Tuning an antibody Fv against the pilus assembly protein TadD

The residue that stands out at this site is a helical tyrosine, which both chains of the starting antibody touch and which has acidic and basic side chains around it. It belongs to the Flp pilus assembly protein TadD from Sphingomonas pseudosanguinis, and the sequence here may be just one domain of that protein.

Target: MIRLEKDWPRMLAICTRAQEDAGIAEPGIKSVQQGAALRCQGYALIELHRYDEAEARYRAALALDPKDAKAQNELRYISEQRAKAKEGSPTS

Starting Fv: VH: EVQLQESGPGLVQPSQSLSITCTVSGFSIRYNFVHWVRQSPGKGLEWLGVILVEDRTNYNAAFISRLSISKDNSKSQVFFKMNSLQTNDTAIYFCVRLNLHREPVVYWGQGTLVTVSA VL: DVLMTQTPLSLPVSLGDQASISCRSSQTLLGDGIFDELEWYLQKPGQSPKLLIYKASNRASGVPDRFSGSGSGTDFTLKISRVEAADLGVYYCFQSVQSPYTFGGGTKLEIK

Backbone model:
């Protein structure tokens, strides 16, 4: 694993590659590795303010493991950020 | 003004079951996670388990055979049940709002002492 | 299970001293390739633990900048640059990289 500090576009690319690599693992290992890669992508997408794409990644991680506490927490965070954006948006 | 408050029996006899109710305010337990942690002189702080959305649970394997966590979203209550208590289960039991990963929002209840004594 | 080993068990200090507390894990705490999933808590007598540091080095809201966390992988340090009376109590490290989540054994910071 690579520690990437605040280079979120590069992290997203690396974690997308990690998801592709996880796709050829054995089924039990595949699910764990895919979940980790999806969470990594989701994290970077949140930092890039690409919330719809981040949500899709975390929901995919939950489909692999319904007990994924990290994925559930990030979906809650996304919901909170969307609510804050609506409160701060001027009406047209 | 997030608050969590544990309500338990105080004293339990060996082989009996423990039930603790965690009553929360200031956040929704439908979408936020409540963990259970205990603190004892012999074992220090031990994570016991968590209840997630849609009543999914993740238990510490050391306790999974005797632990049950459930909740009632409408009452803002989380229920902790542990069977077959022994004297080494004497501890302060906490419910904890613990939303890890991002910038965590962490709130601990006050804790409730449970003494297991013959 | 991830074993969390804290040293020292007891750390006597004078007010104004610098303090340093070590936490070592039996496995890497680097979660998903992003951050170390390590937290530091302070528990004062008669109180519940309170979060000081998350992701090894980030201060929680309201925590003074005299607290700093460092380290990565399996070796982590909490430093207090100038100990105040409010800092006395027991410090715990905590990992959330894999279930069961585990705490260190604690370090008691106390007056010499």
């Amino acid at each position: 694993m690579i520690r990437l500090e605040k280079d979120w576009p590069r992290m997203l690319a690396i974690c997308t590659r990690a998801q592709e690599d996880a796709g050829i693992a054995e089924p039990g290992i595949k699910s764990v590795q895919q979940g980790a890669a999806l969470r990594c992508q989701g994290y970077a997408l949140i930092e890039l303010h690409r919330y719809d794409e981040a949500e899709a990644r975390y929901r995919a991680a939950l489909a692999l493991d319904p007990k994924d506490a990290k994925a559930q927490n990030e979906l809650r965070y996304i919901s909170e950020q969307r609510a804050k954006a609506k409160e701060g948006s001027p009406t047209s | 003004e997030v608050q969590l408050q544990e309500s338990g029996p105080g004293l339990v006899q060996p082989s009996q079951s423990l039930s603790i109710t965690c009553t929360v305010s200031g956040f929704s337990i439908r979408y936020n996670f409540v963990h259970w942690v205990r603190q004892s002189p012999g074992k220090g702080l031990e994570w016991l388990g968590v209840i997630l959305v849609e009543d999914r649970t993740n238990y510490n394997a050391a306790f999974i055979s005797r632990l049950s966590i459930s909740k009632d979203n409408s009452k803002s209550q989380v229920f902790f049940k542990m069977n077959s208590l022994q004297t080494n289960d004497t501890a302060i039991y906490f419910c904890v709002r613990l939303n890890l990963h991002r910038e965590p929002v962490v709130y601990w209840g006050q804790g409730t002492l449970v003494t297991v004594s013959a | 299970d991830v074993l969390m080993t804290q040293t020292p068990l007891s750390l006597p200090v004078s007010l104004g001293d610098q303090a340093s507390i070590s936490c070592r894990s039996s496995q890497t705490l680097l979660g998903d390739g992003i951050f170390d999933e390590l937290e530091w808590y302070l528990q004062k007598p008669g109180q519940s633990p309170k979060l000081l540091i998350y992701k090894a080095s980030n201060r929680a809201s309201g925590v003074p900048d005299r607290f700093s966390g460092s380290g990565s992988g399996t070796d982590f340090t909490l430093k207090i640059s100038r100990v105040e009376a409010a800092d006395l109590g027991v410090y715990y490290c905590f990992q959330s990289v894999q279930s069961p989540y585990t705490f260190g054994g604690g370090t008691k910071l106390e007056i010499k």

All structures and effects here are computed, with each effect coming from a comparison of predicted interfaces and none from an experiment. Numbering runs sequentially along each chain, and antibody residues are marked heavy or light.

The tyrosine is target Y43. At the start, light I34 and F35 rest against it, while light K55 and heavy R102 hydrogen bond to it. Heavy R102 also forms salt bridges with target E47 and E74, and light D32 and E37 pair with target R39 and K70, respectively. Each design builds on the best design so far, and its swaps are kept only if it comes out ahead.

With heavy T57Q, the Fv is predicted to engage the target about as strongly as the starting design does. This CDR-H2 threonine only grazes target K67, and the longer glutamine does no more. Heavy H101 picks up a contact with target K70, to no apparent benefit, so the threonine stays.

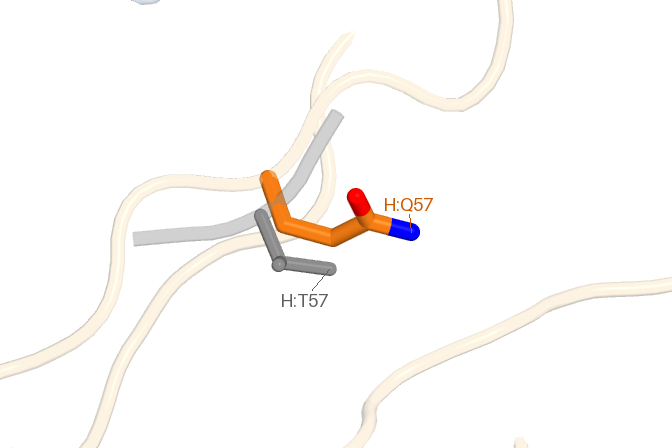
Heavy T57Q, with the old side chain in gray and the new one in orange; target residues are blue in these close-ups, but none is near enough to draw here. These views use one predicted model apiece and draw its polar contacts as dashes; a bond that most other predictions lack is treated as absent in the text.

For heavy N32D, the predicted verdict is an equivalent binder. An acid near target R76 sounds attractive, but aspartate only brushes the arginine, just as the asparagine in CDR-H1 does. Both are probably too short to engage it well from here. The hydrogen bond from light K55 to target Y43 also drops out, and the swap is not kept.

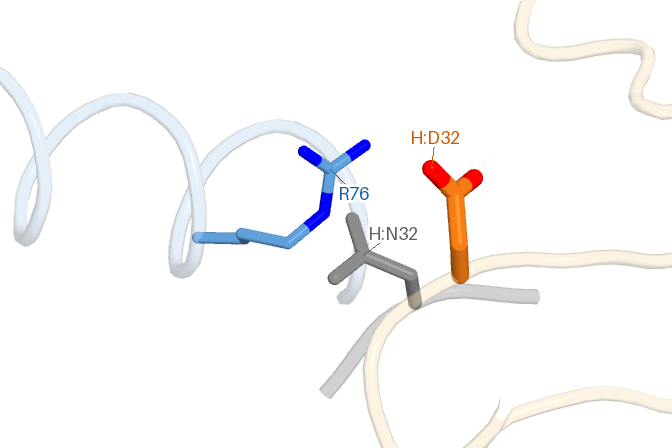
Heavy N32D beside target R76.

On light D36G, predicted binding goes down sharply. This CDR-L1 aspartate has no consistent contact with the target, yet with glycine the model cannot settle on a way to dock the Fv. The contacts don't explain that. Glycine may loosen the loop, or the lost negative charge may matter near a basic surface. The aspartate stays.

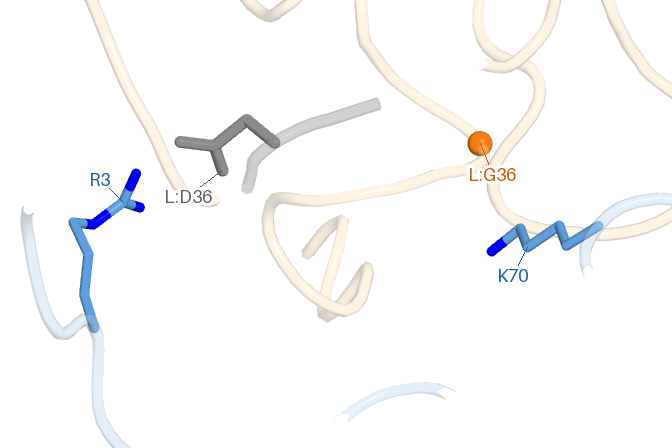
Light D36G laid onto the earlier design's pose, with target R3 and K70.

If heavy Y31Q, heavy F33N and light E37Y go in together, the target is expected to find the Fv a much looser partner. Beforehand, heavy Y31 skims target R76, heavy F33 lies against target A69, Q72 and N73, and light E37 makes its salt bridge with target K70. The variant has no reliable docked structure. Removing a hydrophobic contact and a charge pair at once could well be costly, but no single swap can be blamed, and all are dropped.

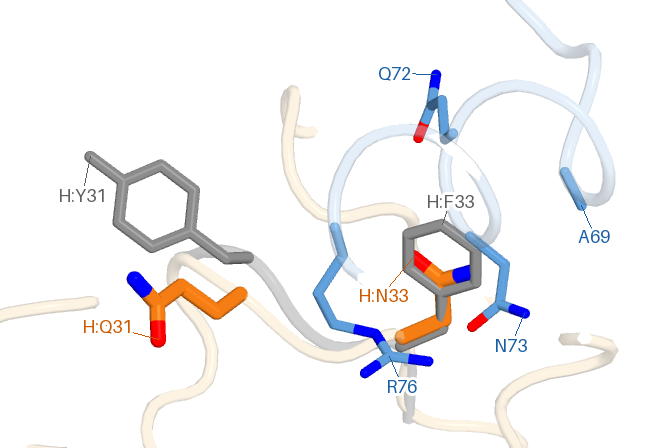
Heavy F33N and Y31Q laid onto the earlier design's pose, with target A69, Q72, N73 and R76.

Once heavy N58D is made, binding is expected to increase. Neither residue holds a steady contact with the target from this CDR-H2 position, and the only contact change is the loss of the light K55 hydrogen bond to target Y43. That leaves the gain unexplained, though a longer-range attraction to basic residues such as target K67 is plausible. This becomes the best design so far.

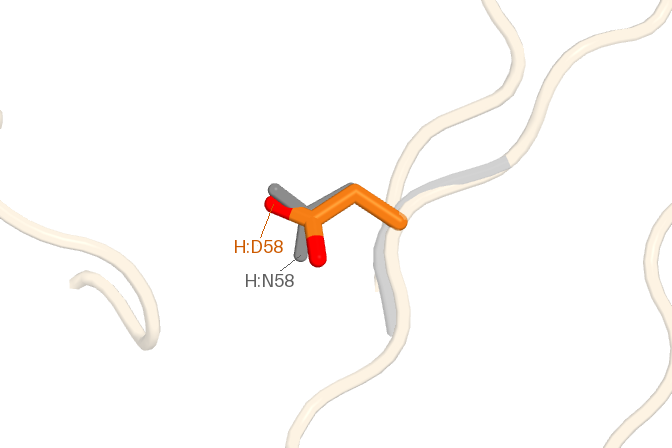
Heavy N58D, with no target residue close enough to draw.

The design with heavy L52T and light D32Y is predicted to engage the target less strongly than the best design so far. Heavy L52 covers target K67, A69 and Q72, whereas threonine reaches only Q72, although it adds a hydrogen bond there. Light D32 sits against target A36 and pairs with R39, while tyrosine leans on R39 and K70 with no salt bridge. Light I34 also slips off target C40, and heavy Y31 loses a backbone hydrogen bond to target R76. Either swap could be responsible, and neither is kept.

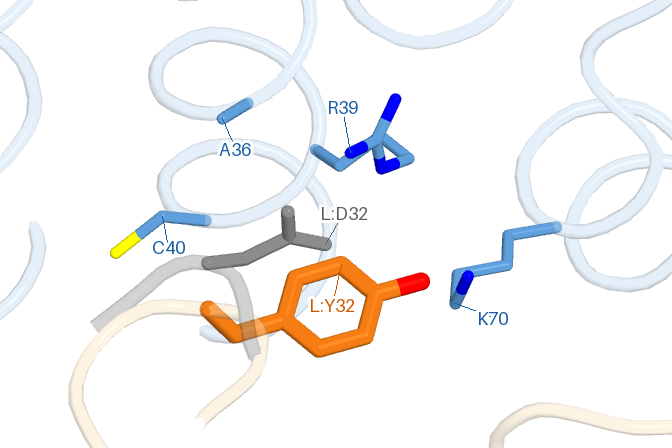
Light D32Y with target A36, R39, C40 and K70.

For heavy F33W with light D32N, the predicted verdict is a badly impaired binder. No dependable pose emerges, so only the old contacts can guide us. Tryptophan may crowd the spot that heavy F33 fills against target A69, Q72 and N73. Asparagine keeps the shape of light D32 but lacks the charge that pairs with target R39. The two effects can't be separated, and both swaps are discarded.

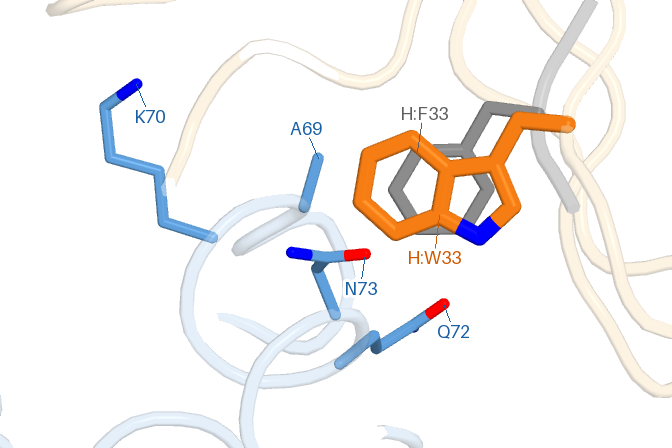
Heavy F33W with target A69, K70, Q72 and N73.

On light L30Y, predicted binding stays put. The leucine touches target M1, and tyrosine extends that contact to R3. Heavy V53 also settles against target Q72, and the light K55 hydrogen bond to target Y43 returns. More contact evidently need not help, perhaps because the target's N-terminal loop offers little firm support. The leucine stays.

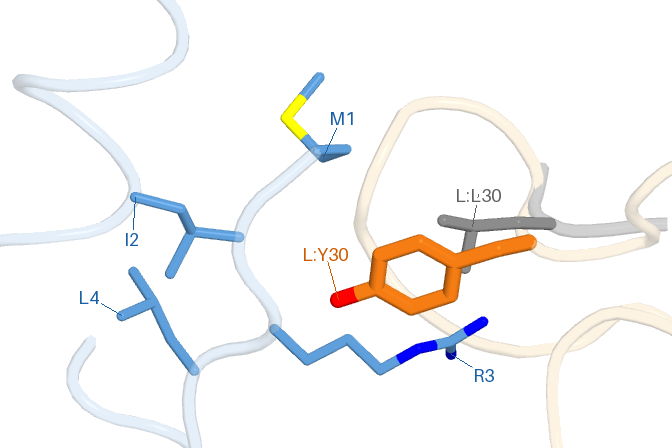
Light L30Y with target M1, I2, R3 and L4.

If light S96A goes in, the target is expected to find the Fv an essentially unchanged partner. Serine and alanine at this CDR-L3 position both make only glancing contact with target K70, which suggests the hydroxyl does little. Heavy Y31 loses its backbone hydrogen bond to target R76 at no evident cost. The serine is retained.

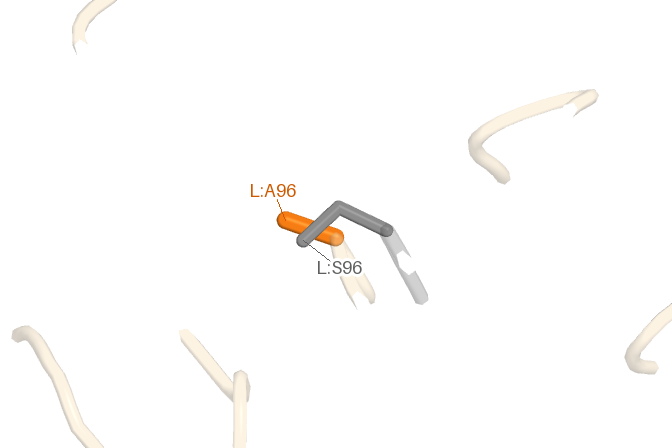
Light S96A, with no target residue close enough to draw.

Once light D32E and light Y101F are combined, binding is expected to decrease. Both look conservative, yet the model gives no trustworthy pose. Glutamate keeps the charge but may be too long for the fit that light D32 has against target A36 and R39. Light Y101 hardly meets target A69, though its hydroxyl could matter within the Fv. Neither is kept. Each design that replaces light D32 fares worse, but always with a second swap present, so the case for aspartate is only suggestive.

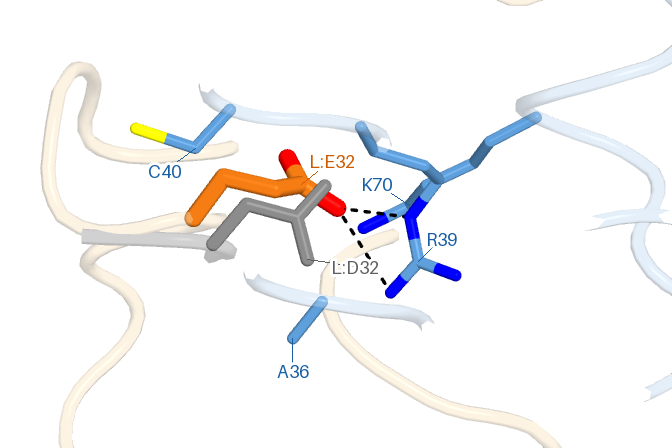
Light D32E with target A36, R39, C40 and K70.

With heavy F33L, the Fv is predicted to engage the target more strongly than the best design so far does. Leucine keeps only target A69 from the ring's old contacts with A69, Q72 and N73. Around it, heavy N32 now hydrogen bonds to target R76 and heavy V53 rests on target Q72. On the other hand, the heavy Y31 backbone bond to R76 goes, and heavy R97 comes close to that like-charged arginine. My reading is that a smaller hydrophobic side chain lets its neighbors seat better, which would fit the poor designs containing bulky tryptophan or polar asparagine here. The leucine is carried forward.

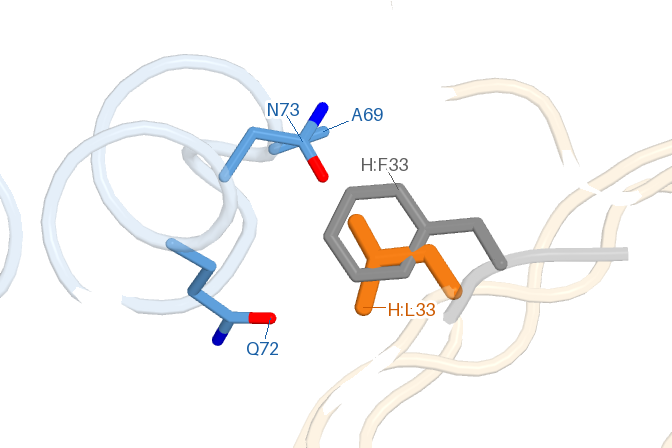
Heavy F33L with target A69, Q72 and N73.

For heavy N32Y, the predicted verdict is an improved binder. Asparagine offers a hydrogen bond to target R76. Tyrosine keeps that, lays its ring against the arginine and reaches on to hydrogen bond with target E80. Heavy R97 is no longer close to R76, and light D32 gains contact with target C40. Since aspartate made no difference earlier, reach and aromatic surface seem to count for more here than charge. The tyrosine is kept.

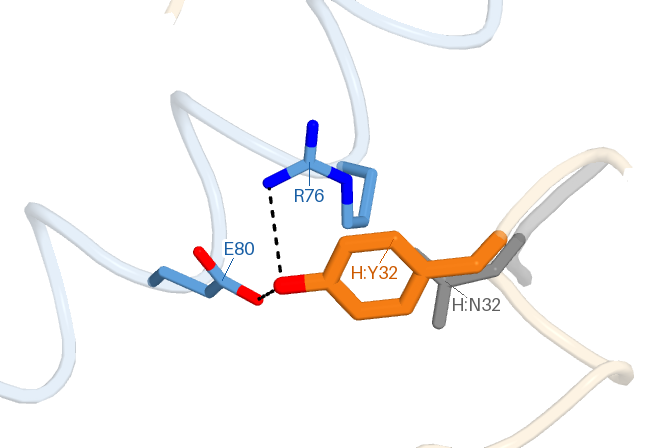
Heavy N32Y with target R76 and E80.

On heavy T57V, predicted binding holds steady. Valine trades the hydroxyl for a methyl and, like threonine, only skims target K67. With glutamine also neutral, this side chain looks peripheral, and it remains threonine.

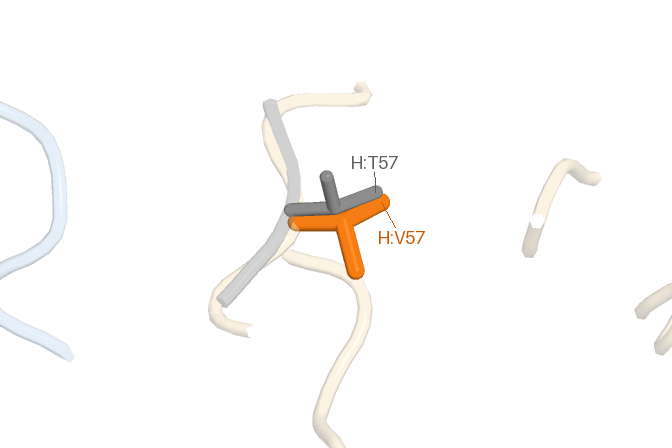
Heavy T57V, with no target residue close enough to draw.

If heavy R102K goes in, the target is expected to find the Fv a looser partner. This CDR-H3 arginine lies across target Y43, I46, E74 and Y77 and forms salt bridges with both E47 and E74. Lysine holds on to just E47 and Y77. Heavy H101 steps in at target E74 and Y77, but heavy E103 loses a salt bridge with target R76, along with an unfavorable approach to E80, and light D32 leaves target C40. The broad, flat guanidinium apparently spans the acids and covers the surface between them in a way a lone amine cannot. The arginine stays.

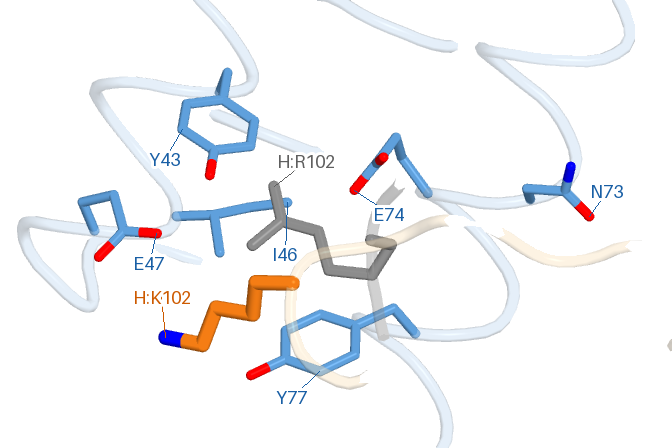
Heavy R102K with target Y43, I46, E47, N73, E74 and Y77.

Once heavy H101Y and light G31Q are combined, binding is expected to rise. Neither old residue has a lasting target contact in the best design so far. The tyrosine fits among target R39, Y43, Y58, K70 and E74 and hydrogen bonds to the R39 backbone, while the glutamine rests on K70 and hydrogen bonds to it. The backbones of heavy T57 and L100 gain hydrogen bonds to target K67 and N73, respectively. Light E37 gives up its salt bridge with K70, and light D32 its contact with C40. Filling unused space probably outweighs those losses, though the credit can't be divided. Both swaps are carried forward.

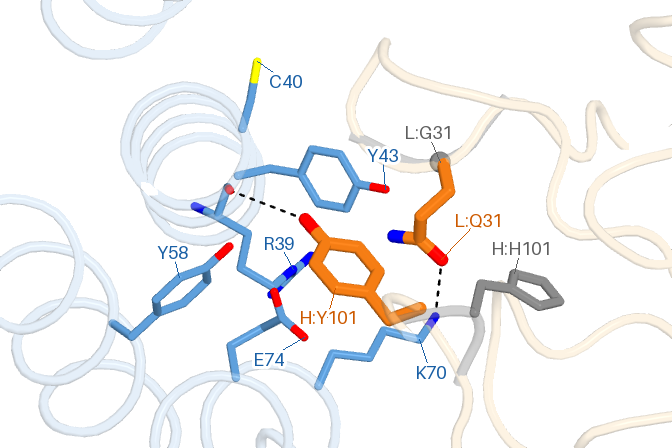
Heavy H101Y and light G31Q with target R39, C40, Y43, Y58, K70 and E74.

The design with heavy R56I, N99D and P104T is predicted to engage the target more strongly than the best design so far. Isoleucine keeps the arginine's contact with target P66 and removes a positive charge near K67. Heavy N99 only grazes target N73 and R76, whereas aspartate forms a salt bridge with R76. Neither proline nor threonine at heavy 104 contacts the target consistently. Elsewhere, heavy D58 meets target K67, heavy R102 hydrogen bonds to the target Y43 backbone, and light G33 pairs backbone to backbone with target L4. The heavy Y32 hydrogen bond to R76 disappears, as do the recent backbone bonds from heavy T57 and L100. Better charge matching is a reasonable explanation, but no swap is isolated, and all three are kept.

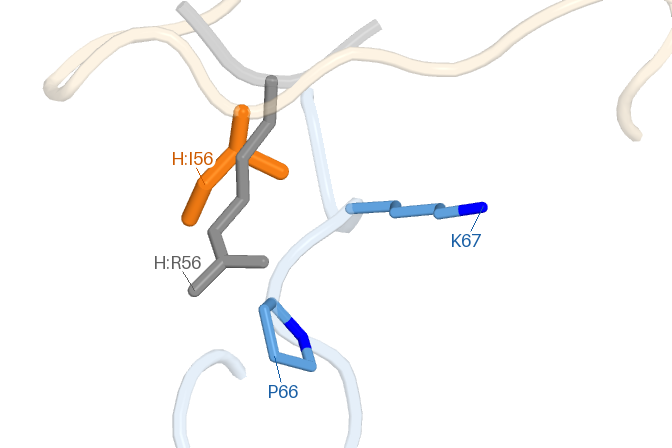
Heavy R56I with target P66 and K67.

That last design is the best overall, with a confidently modelled interface and far better predicted binding than the start. It carries heavy N32Y, F33L, R56I, N58D, N99D, H101Y and P104T, plus light G31Q.

Final Fv: VH: EVQLQESGPGLVQPSQSLSITCTVSGFSIRYYLVHWVRQSPGKGLEWLGVILVEDITDYNAAFISRLSISKDNSKSQVFFKMNSLQTNDTAIYFCVRLDLYRETVVYWGQGTLVTVSA VL: DVLMTQTPLSLPVSLGDQASISCRSSQTLLQDGIFDELEWYLQKPGQSPKLLIYKASNRASGVPDRFSGSGSGTDFTLKISRVEAADLGVYYCFQSVQSPYTFGGGTKLEIK

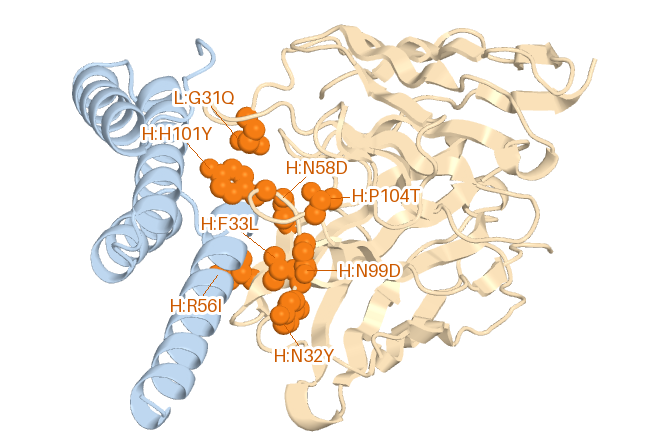
The whole final complex, with the target in pale blue, the binder in pale orange and the side chains that differ from the start as orange spheres.

So what does this target want? The predictions favor an arginine at heavy 102, spanning target E47 and E74, with hydrophobic and aromatic side chains around target Y43 from light I34, light F35 and heavy Y101. They favor a tyrosine at heavy 32 to cover target R76 and reach E80, and a modest hydrophobe such as leucine at heavy 33 against target A69. The target's basic residues appear to suit acidic or polar partners: light D32 for R39, light D36 for R3, heavy D58 for K67, heavy D99 for R76 and light Q31 for K70. Of those, only positions light 36 and heavy 58 are tested alone.

The predictions argue against lysine at heavy 102 and glycine at light 36. More tentatively, they argue against replacing light D32, shrinking heavy L52, or putting a very large or polar residue at heavy 33. The swaps tried at heavy 57, light 30 and light 96 offer no predicted gain.